Redesigning a minibinder for a DUF7674 family protein

The target, a DUF7674 family protein from the Telluria group: MQFYRETRDRFPNILAETDKVHLKTWDLDDEDAYMWFHSLADMFNANMRESARLDDAGAVFDYMRDQFMIGCGEVRNCIDVSFVENLYWEVSPDRARPYWARMPDLLKKLYLGFHSKPPC

The starting 92-residue minibinder: SEEEERFKERLKAFINRYFEGLTEEEVEEVAELLVKMPKIKTYLDIFEKFEESDDDDDDDEDEEELEFFLVRFGYMLRLIKKLLKKVRKKRQ

The target's site runs from Trp26 and an acidic loop, past Tyr34, Met35 and His38, to Asp80, Val81, Glu85 and Phe114. The binder covers it with helix 4, part of helix 3 and a loop. All structures and outcomes here are computed, not measured. Each round alters the working design, the best binder so far, and is compared with it.

1. Q: Is tyrosine 75 to alanine predicted to enhance affinity, harm it or be neutral? A: Neutral. This helix 4 ring lies against the target's Tyr34, Met35, Val81 and Ser82 and hydrogen-bonds to His38, while alanine only grazes Val81. The contacts don't explain why that costs so little. Tyrosine stays.

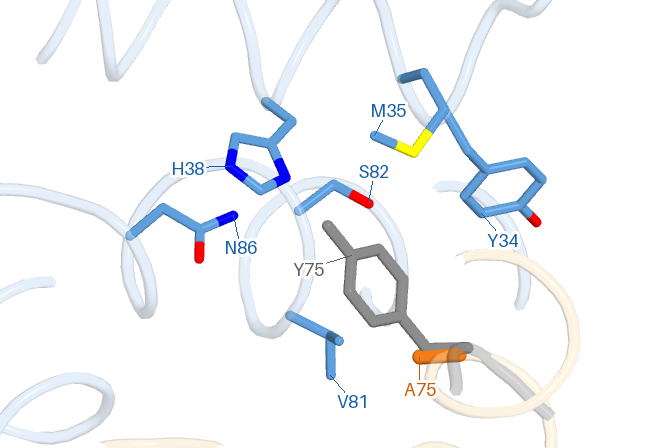
Tyrosine 75 to alanine near target Tyr34, Met35 and His38, with the old side chain gray, the new orange and the target blue. These views use one predicted model apiece and draw its polar contacts as dashes; a bond that most other predictions lack is treated as absent in the text.

2. Q: With threonine 42 to valine and arginine 72 to tryptophan, does modelled affinity rise or fall? A: It falls sharply, and no reliable bound arrangement emerges. Binder Thr42 had rested on target Phe114, and binder Arg72 had formed salt bridges with target Asp80 and Glu85. Tryptophan cannot pair those charges, though either substitution could be responsible.

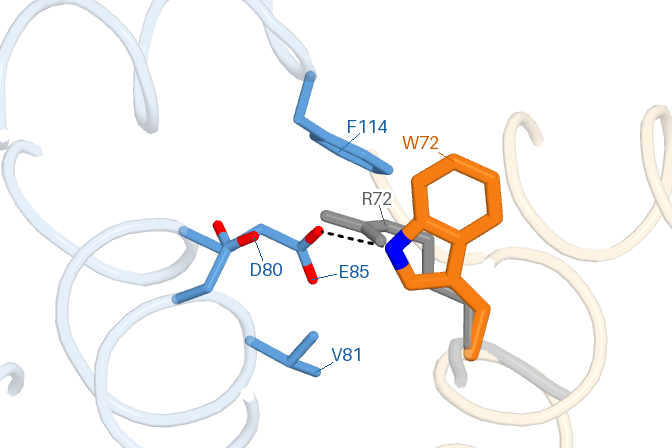
Arginine 72 to tryptophan, with target Asp80, Val81, Glu85 and Phe114.

3. Q: Do phenylalanine 68 to tyrosine and glycine 74 to proline make predicted binding better or worse? A: Worse. Either ring at 68 meets target Phe114, and neither residue at 74 holds a contact. Proline may strain helix 4, but its effect isn't isolated.

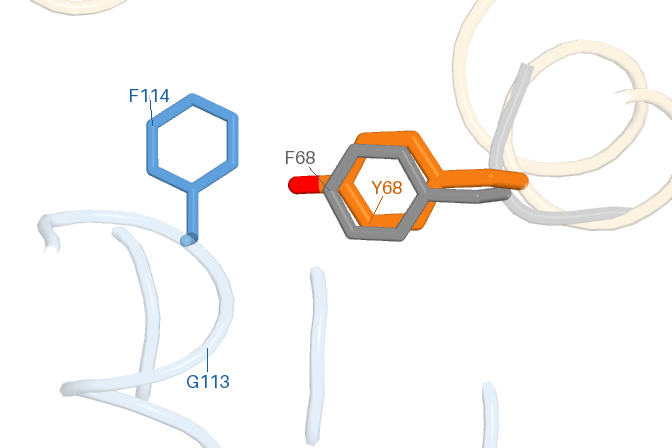
Phenylalanine 68 to tyrosine, with target Gly113 and Phe114.

4. Q: What is the expected effect of tyrosine 43 to phenylalanine with lysine 86 to arginine? A: Detrimental. On helix 3, the ring stays in place but loses the hydroxyl that bonds to target Glu85. On helix 4, arginine keeps a hydrogen bond to target Thr25's backbone but leaves Trp26. Either loss could matter.

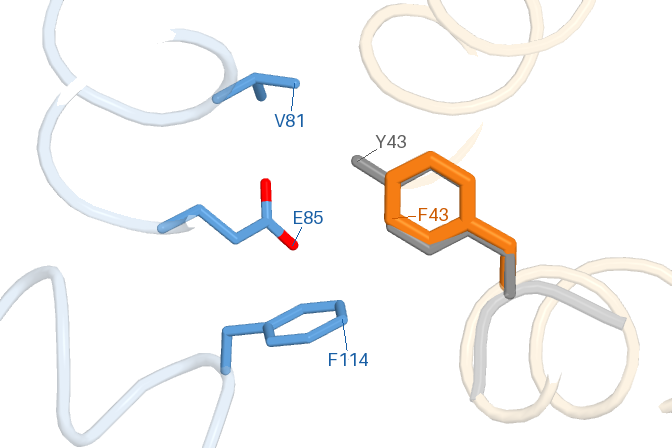
Tyrosine 43 to phenylalanine, with target Val81, Glu85 and Phe114.

5. Q: Do lysine 39 to phenylalanine and lysine 86 to phenylalanine gain or lose predicted affinity? A: They lose it. The binder's loop Lys39 forms a salt bridge with target Glu85 and hydrogen-bonds to Asn86 and the Val81 backbone. Its replacement merely leans on target Asn86, Trp89 and His115, while binder Phe86 forfeits the bond to target Thr25. Nonpolar rings seem poor substitutes for these amines.

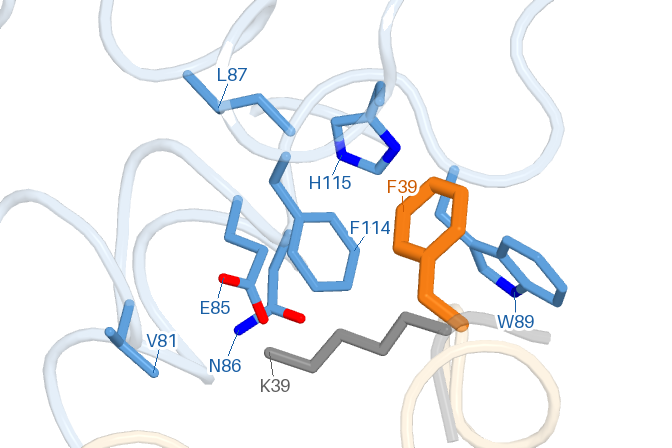
Lysine 39 to phenylalanine, with target residues including Glu85, Asn86 and Trp89.

6. Q: Is modelled binding better or worse after arginine 78 to glutamate? A: Worse. Arginine reaches from helix 4 to the target's Tyr34 and Met35, whereas glutamate finds no lasting partner, and binder Tyr75 loses its bond to target His38. The target's acidic loop may repel the new negative charge.

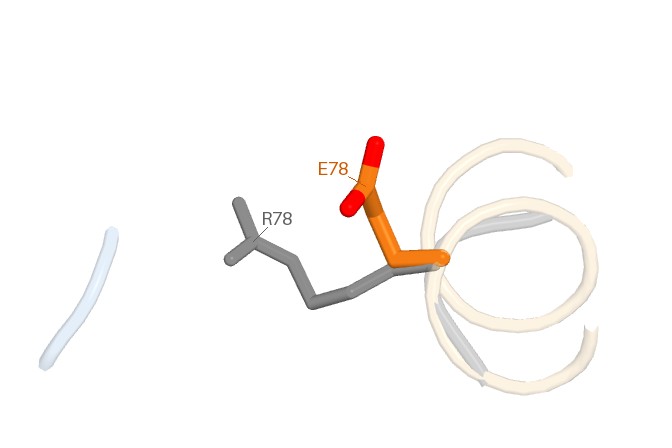
Arginine 78 to glutamate, with the old binder overlaid on the new pose.

7. Q: How does tyrosine 75 to arginine affect predicted affinity? A: It is strongly detrimental, leaving no dependable pose to inspect. Since alanine is tolerated, losing the ring is an unlikely explanation. More probably, a long charged chain fits badly among the target's Tyr34, Met35 and Val81.

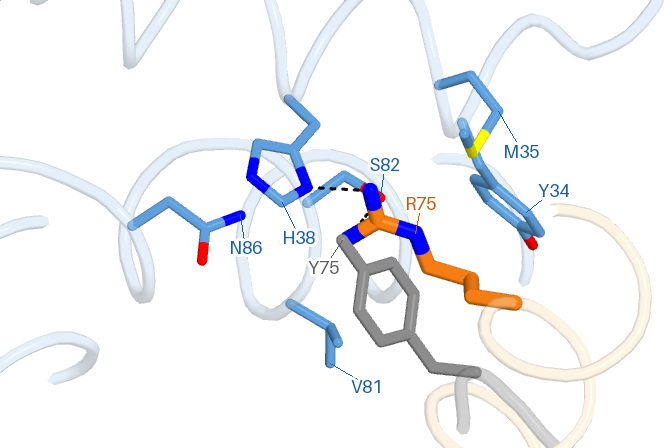
Tyrosine 75 to arginine, with target residues including Tyr34, Met35 and Val81.

8. Q: Does expected affinity rise or fall with arginine 78 to asparagine and lysine 82 to alanine? A: It falls. Binder Asn78 no longer reaches target Tyr34 and Met35. Binder Lys82 had touched target Trp26 and Met35 and paired with Asp30 and Asp32, but alanine just brushes Leu28. Both shortenings may contribute.

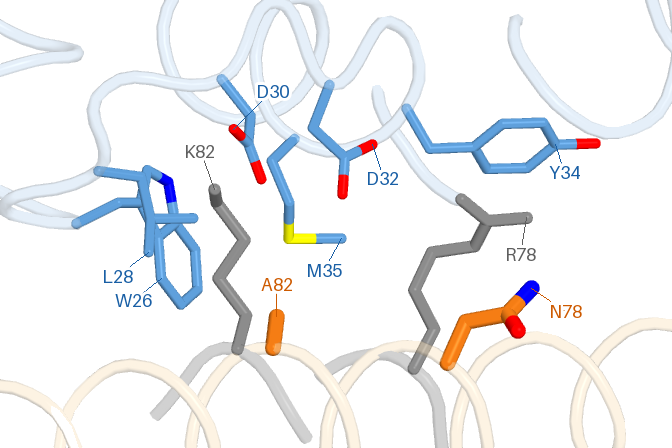
Arginine 78 to asparagine and lysine 82 to alanine, with target residues including Trp26, Asp32 and Met35.

9. Q: Does lysine 82 to asparagine leave predicted binding better or worse? A: Better, and it joins the working design. Asparagine gives up the salt bridges but hydrogen-bonds to target Asp32 and nestles against Trp26, Leu28 and Met35. Binder Arg78 now reaches target Asp32 too. A compact amide apparently fits this partly greasy spot better than lysine.

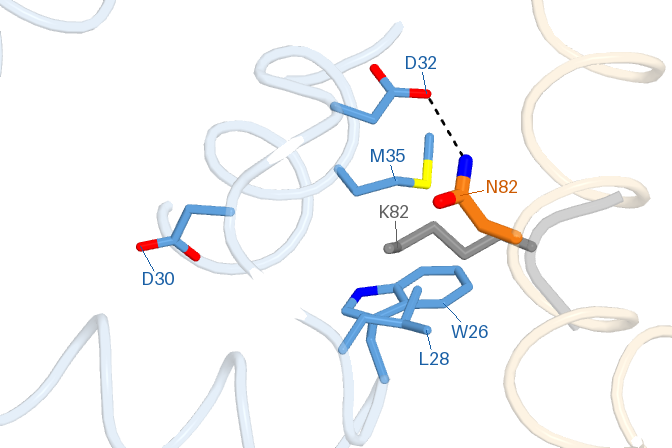
Lysine 82 to asparagine, with target Trp26, Leu28, Asp30, Asp32 and Met35.

10. Q: What is the computed effect of phenylalanine 68 to tyrosine with leucine 79 to methionine? A: Enhancing, so both carry forward. Leucine touches target Trp26, while flexible methionine spans Trp26 and Met35, plausibly filling that hydrophobic patch better. Binder Tyr68 only skims target Gly113 and Phe114, and binder Pro38 gains contact with target Asn86. Neither substitution can take sole credit.

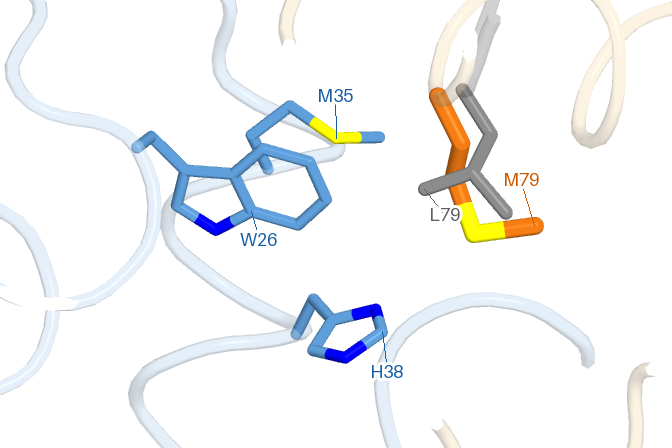
Leucine 79 to methionine, with target Trp26, Met35 and His38.

11. Q: Do tyrosine 68 to histidine and valine 71 to alanine gain or lose modelled affinity? A: They lose a great deal. Histidine drops the light contact with target Gly113 and Phe114, while alanine still meets Asn77. Smaller side chains may underfill this end of helix 4, though the contacts hardly explain so large a fall.

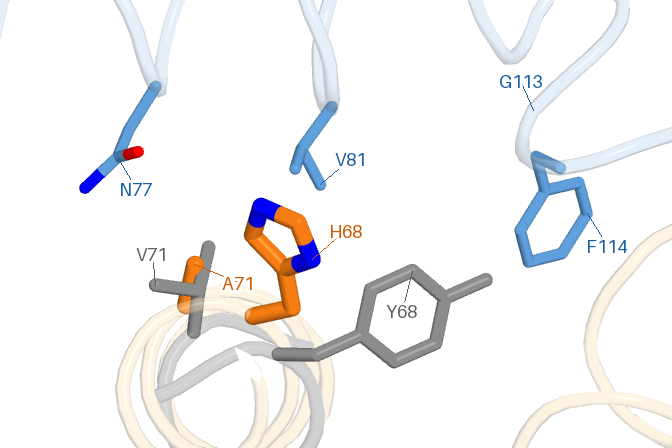
Tyrosine 68 to histidine and valine 71 to alanine, with target Asn77, Val81, Gly113 and Phe114.

12. Q: Is predicted binding better or worse with proline 38 to alanine? A: Much worse. Proline sits against the target's Asn86 and Trp89, and alanine holds neither. Proline's rigid ring may also shape the loop that presents binder Lys39.

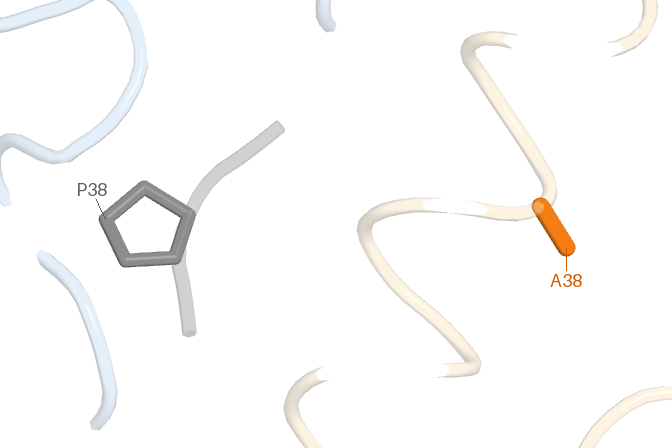
Proline 38 to alanine, with the old binder overlaid on the new pose.

13. Q: How is affinity expected to respond to tyrosine 75 to serine with lysine 85 to arginine? A: It declines. Serine retains only a faint touch on target Val81, while arginine rests more firmly than lysine on target Leu28. Alanine shed the same contacts harmlessly in an earlier design, so serine's polarity or the arginine may be responsible.

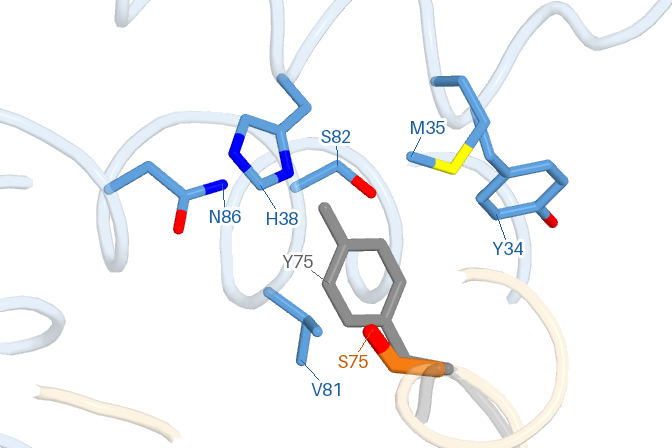
Tyrosine 75 to serine, with target residues including Tyr34, Met35 and Val81.

14. Q: Does valine 87 to isoleucine gain or lose predicted affinity? A: It loses affinity. Neither version of this helix 4 residue engages the target. Binder Pro38 slips from target Asn86 and binder Val71 regains target Val81, so any effect is presumably indirect.

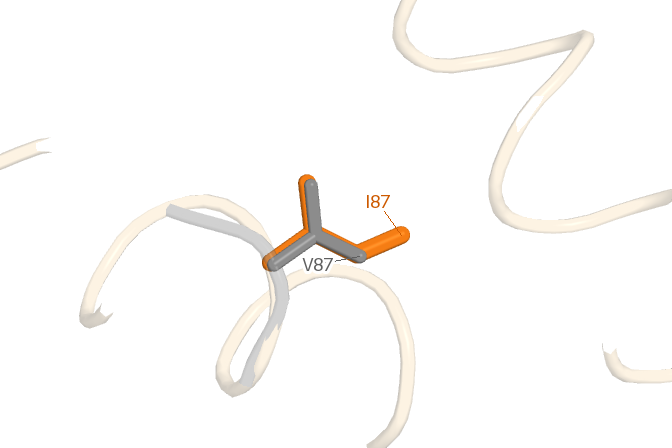
Valine 87 to isoleucine, with no target residue close enough to draw.

15. Q: Does isoleucine 46 to tyrosine make modelled binding better or worse? A: Better, and it enters the working design. Oddly, this helix 3 position loses its contact with target Phe114. Meanwhile, binder Tyr68 gains a hydrogen bond to target Gly113's backbone, and binder Lys89 pairs with target Asp29. The larger ring may help by subtly reseating the binder.

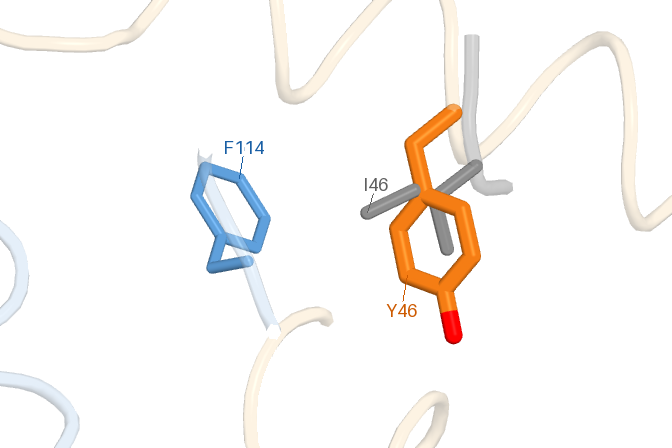
Isoleucine 46 to tyrosine, with target Phe114.

16. Q: Is arginine 72 to histidine predicted to be enhancing, neutral or detrimental? A: Detrimental. Histidine still touches target Val81 and Phe114, but a hydrogen bond to Glu85 replaces the salt bridges to Asp80 and Glu85. This acidic pair appears to favor arginine's reach and charge.

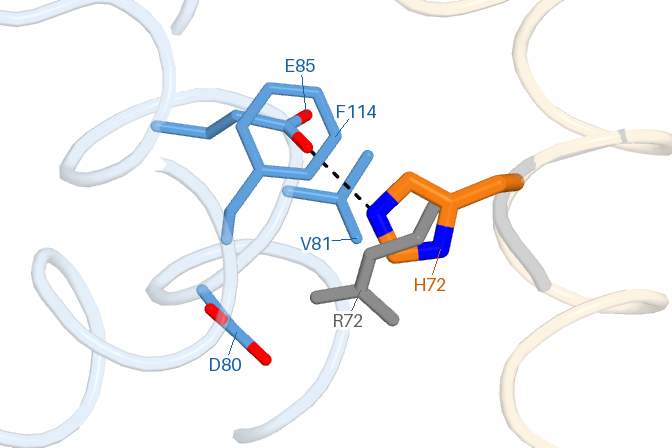
Arginine 72 to histidine, with target Asp80, Val81, Glu85 and Phe114.

17. Q: Does computed affinity rise or fall with methionine 37 to tyrosine? A: It falls steeply. This loop residue trades target Trp26 for His38, and binder Pro38 and Lys39 both lose their snug fit against target Asn86. The bulky ring probably displaces the loop.

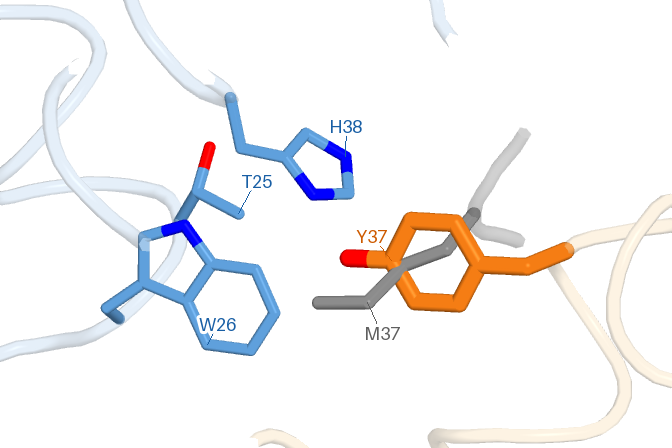
Methionine 37 to tyrosine, with target Thr25, Trp26 and His38.

18. Q: Is predicted binding better or worse after glutamate 51 to leucine? A: Neither; it looks about equal. This helix 3 position makes no consistent contact with the target in either form, and glutamate stays.

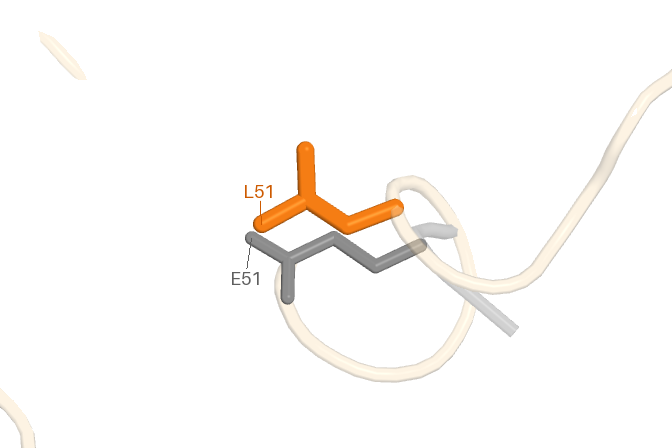
Glutamate 51 to leucine, with no target residue close enough to draw.

The best design comes from round 15 and carries Tyr46, Tyr68, Met79 and Asn82. Its interface is modelled with confidence, and its predicted binding is far better than the starting design's.

Its sequence: SEEEERFKERLKAFINRYFEGLTEEEVEEVAELLVKMPKIKTYLDYFEKFEESDDDDDDDEDEEELEYFLVRFGYMLRMIKNLLKKVRKKRQ

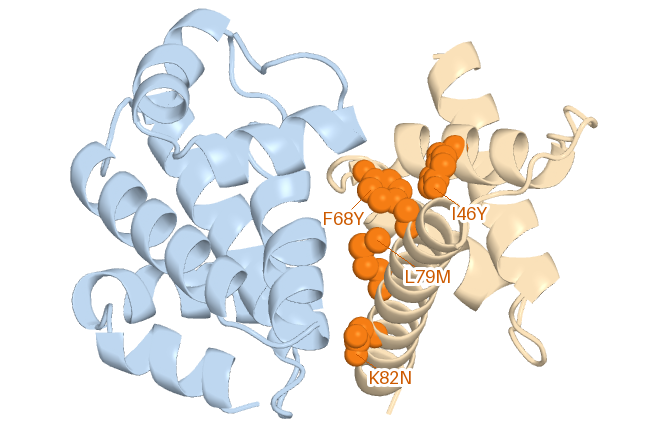
The final complex, with the target pale blue, the binder pale orange and the changed side chains as orange spheres.

So what does this target want? Around its Asp80, Glu85 and Asn86, the predictions favor positive charges and hydrogen-bond donors: binder Arg72, and probably Lys39 and Tyr43. Beside its Trp89, they favor binder Pro38. Its Trp26 and Met35 patch suits flexible hydrophobic side chains, as in binder Met37 and perhaps Met79, with a compact amide at binder position 82. Its acidic loop pairs with binder Arg78, Lys85 and Lys89. Near its Phe114, the favored design has Tyr68 and, apparently acting indirectly, Tyr46.

The predictions argue against a ring at binder position 37, alanine at 38, histidine at 72, arginine at 75 and an acid at 78. Binder position 75 tolerates alanine as well as tyrosine, a reminder that a well-connected side chain is not always an essential one.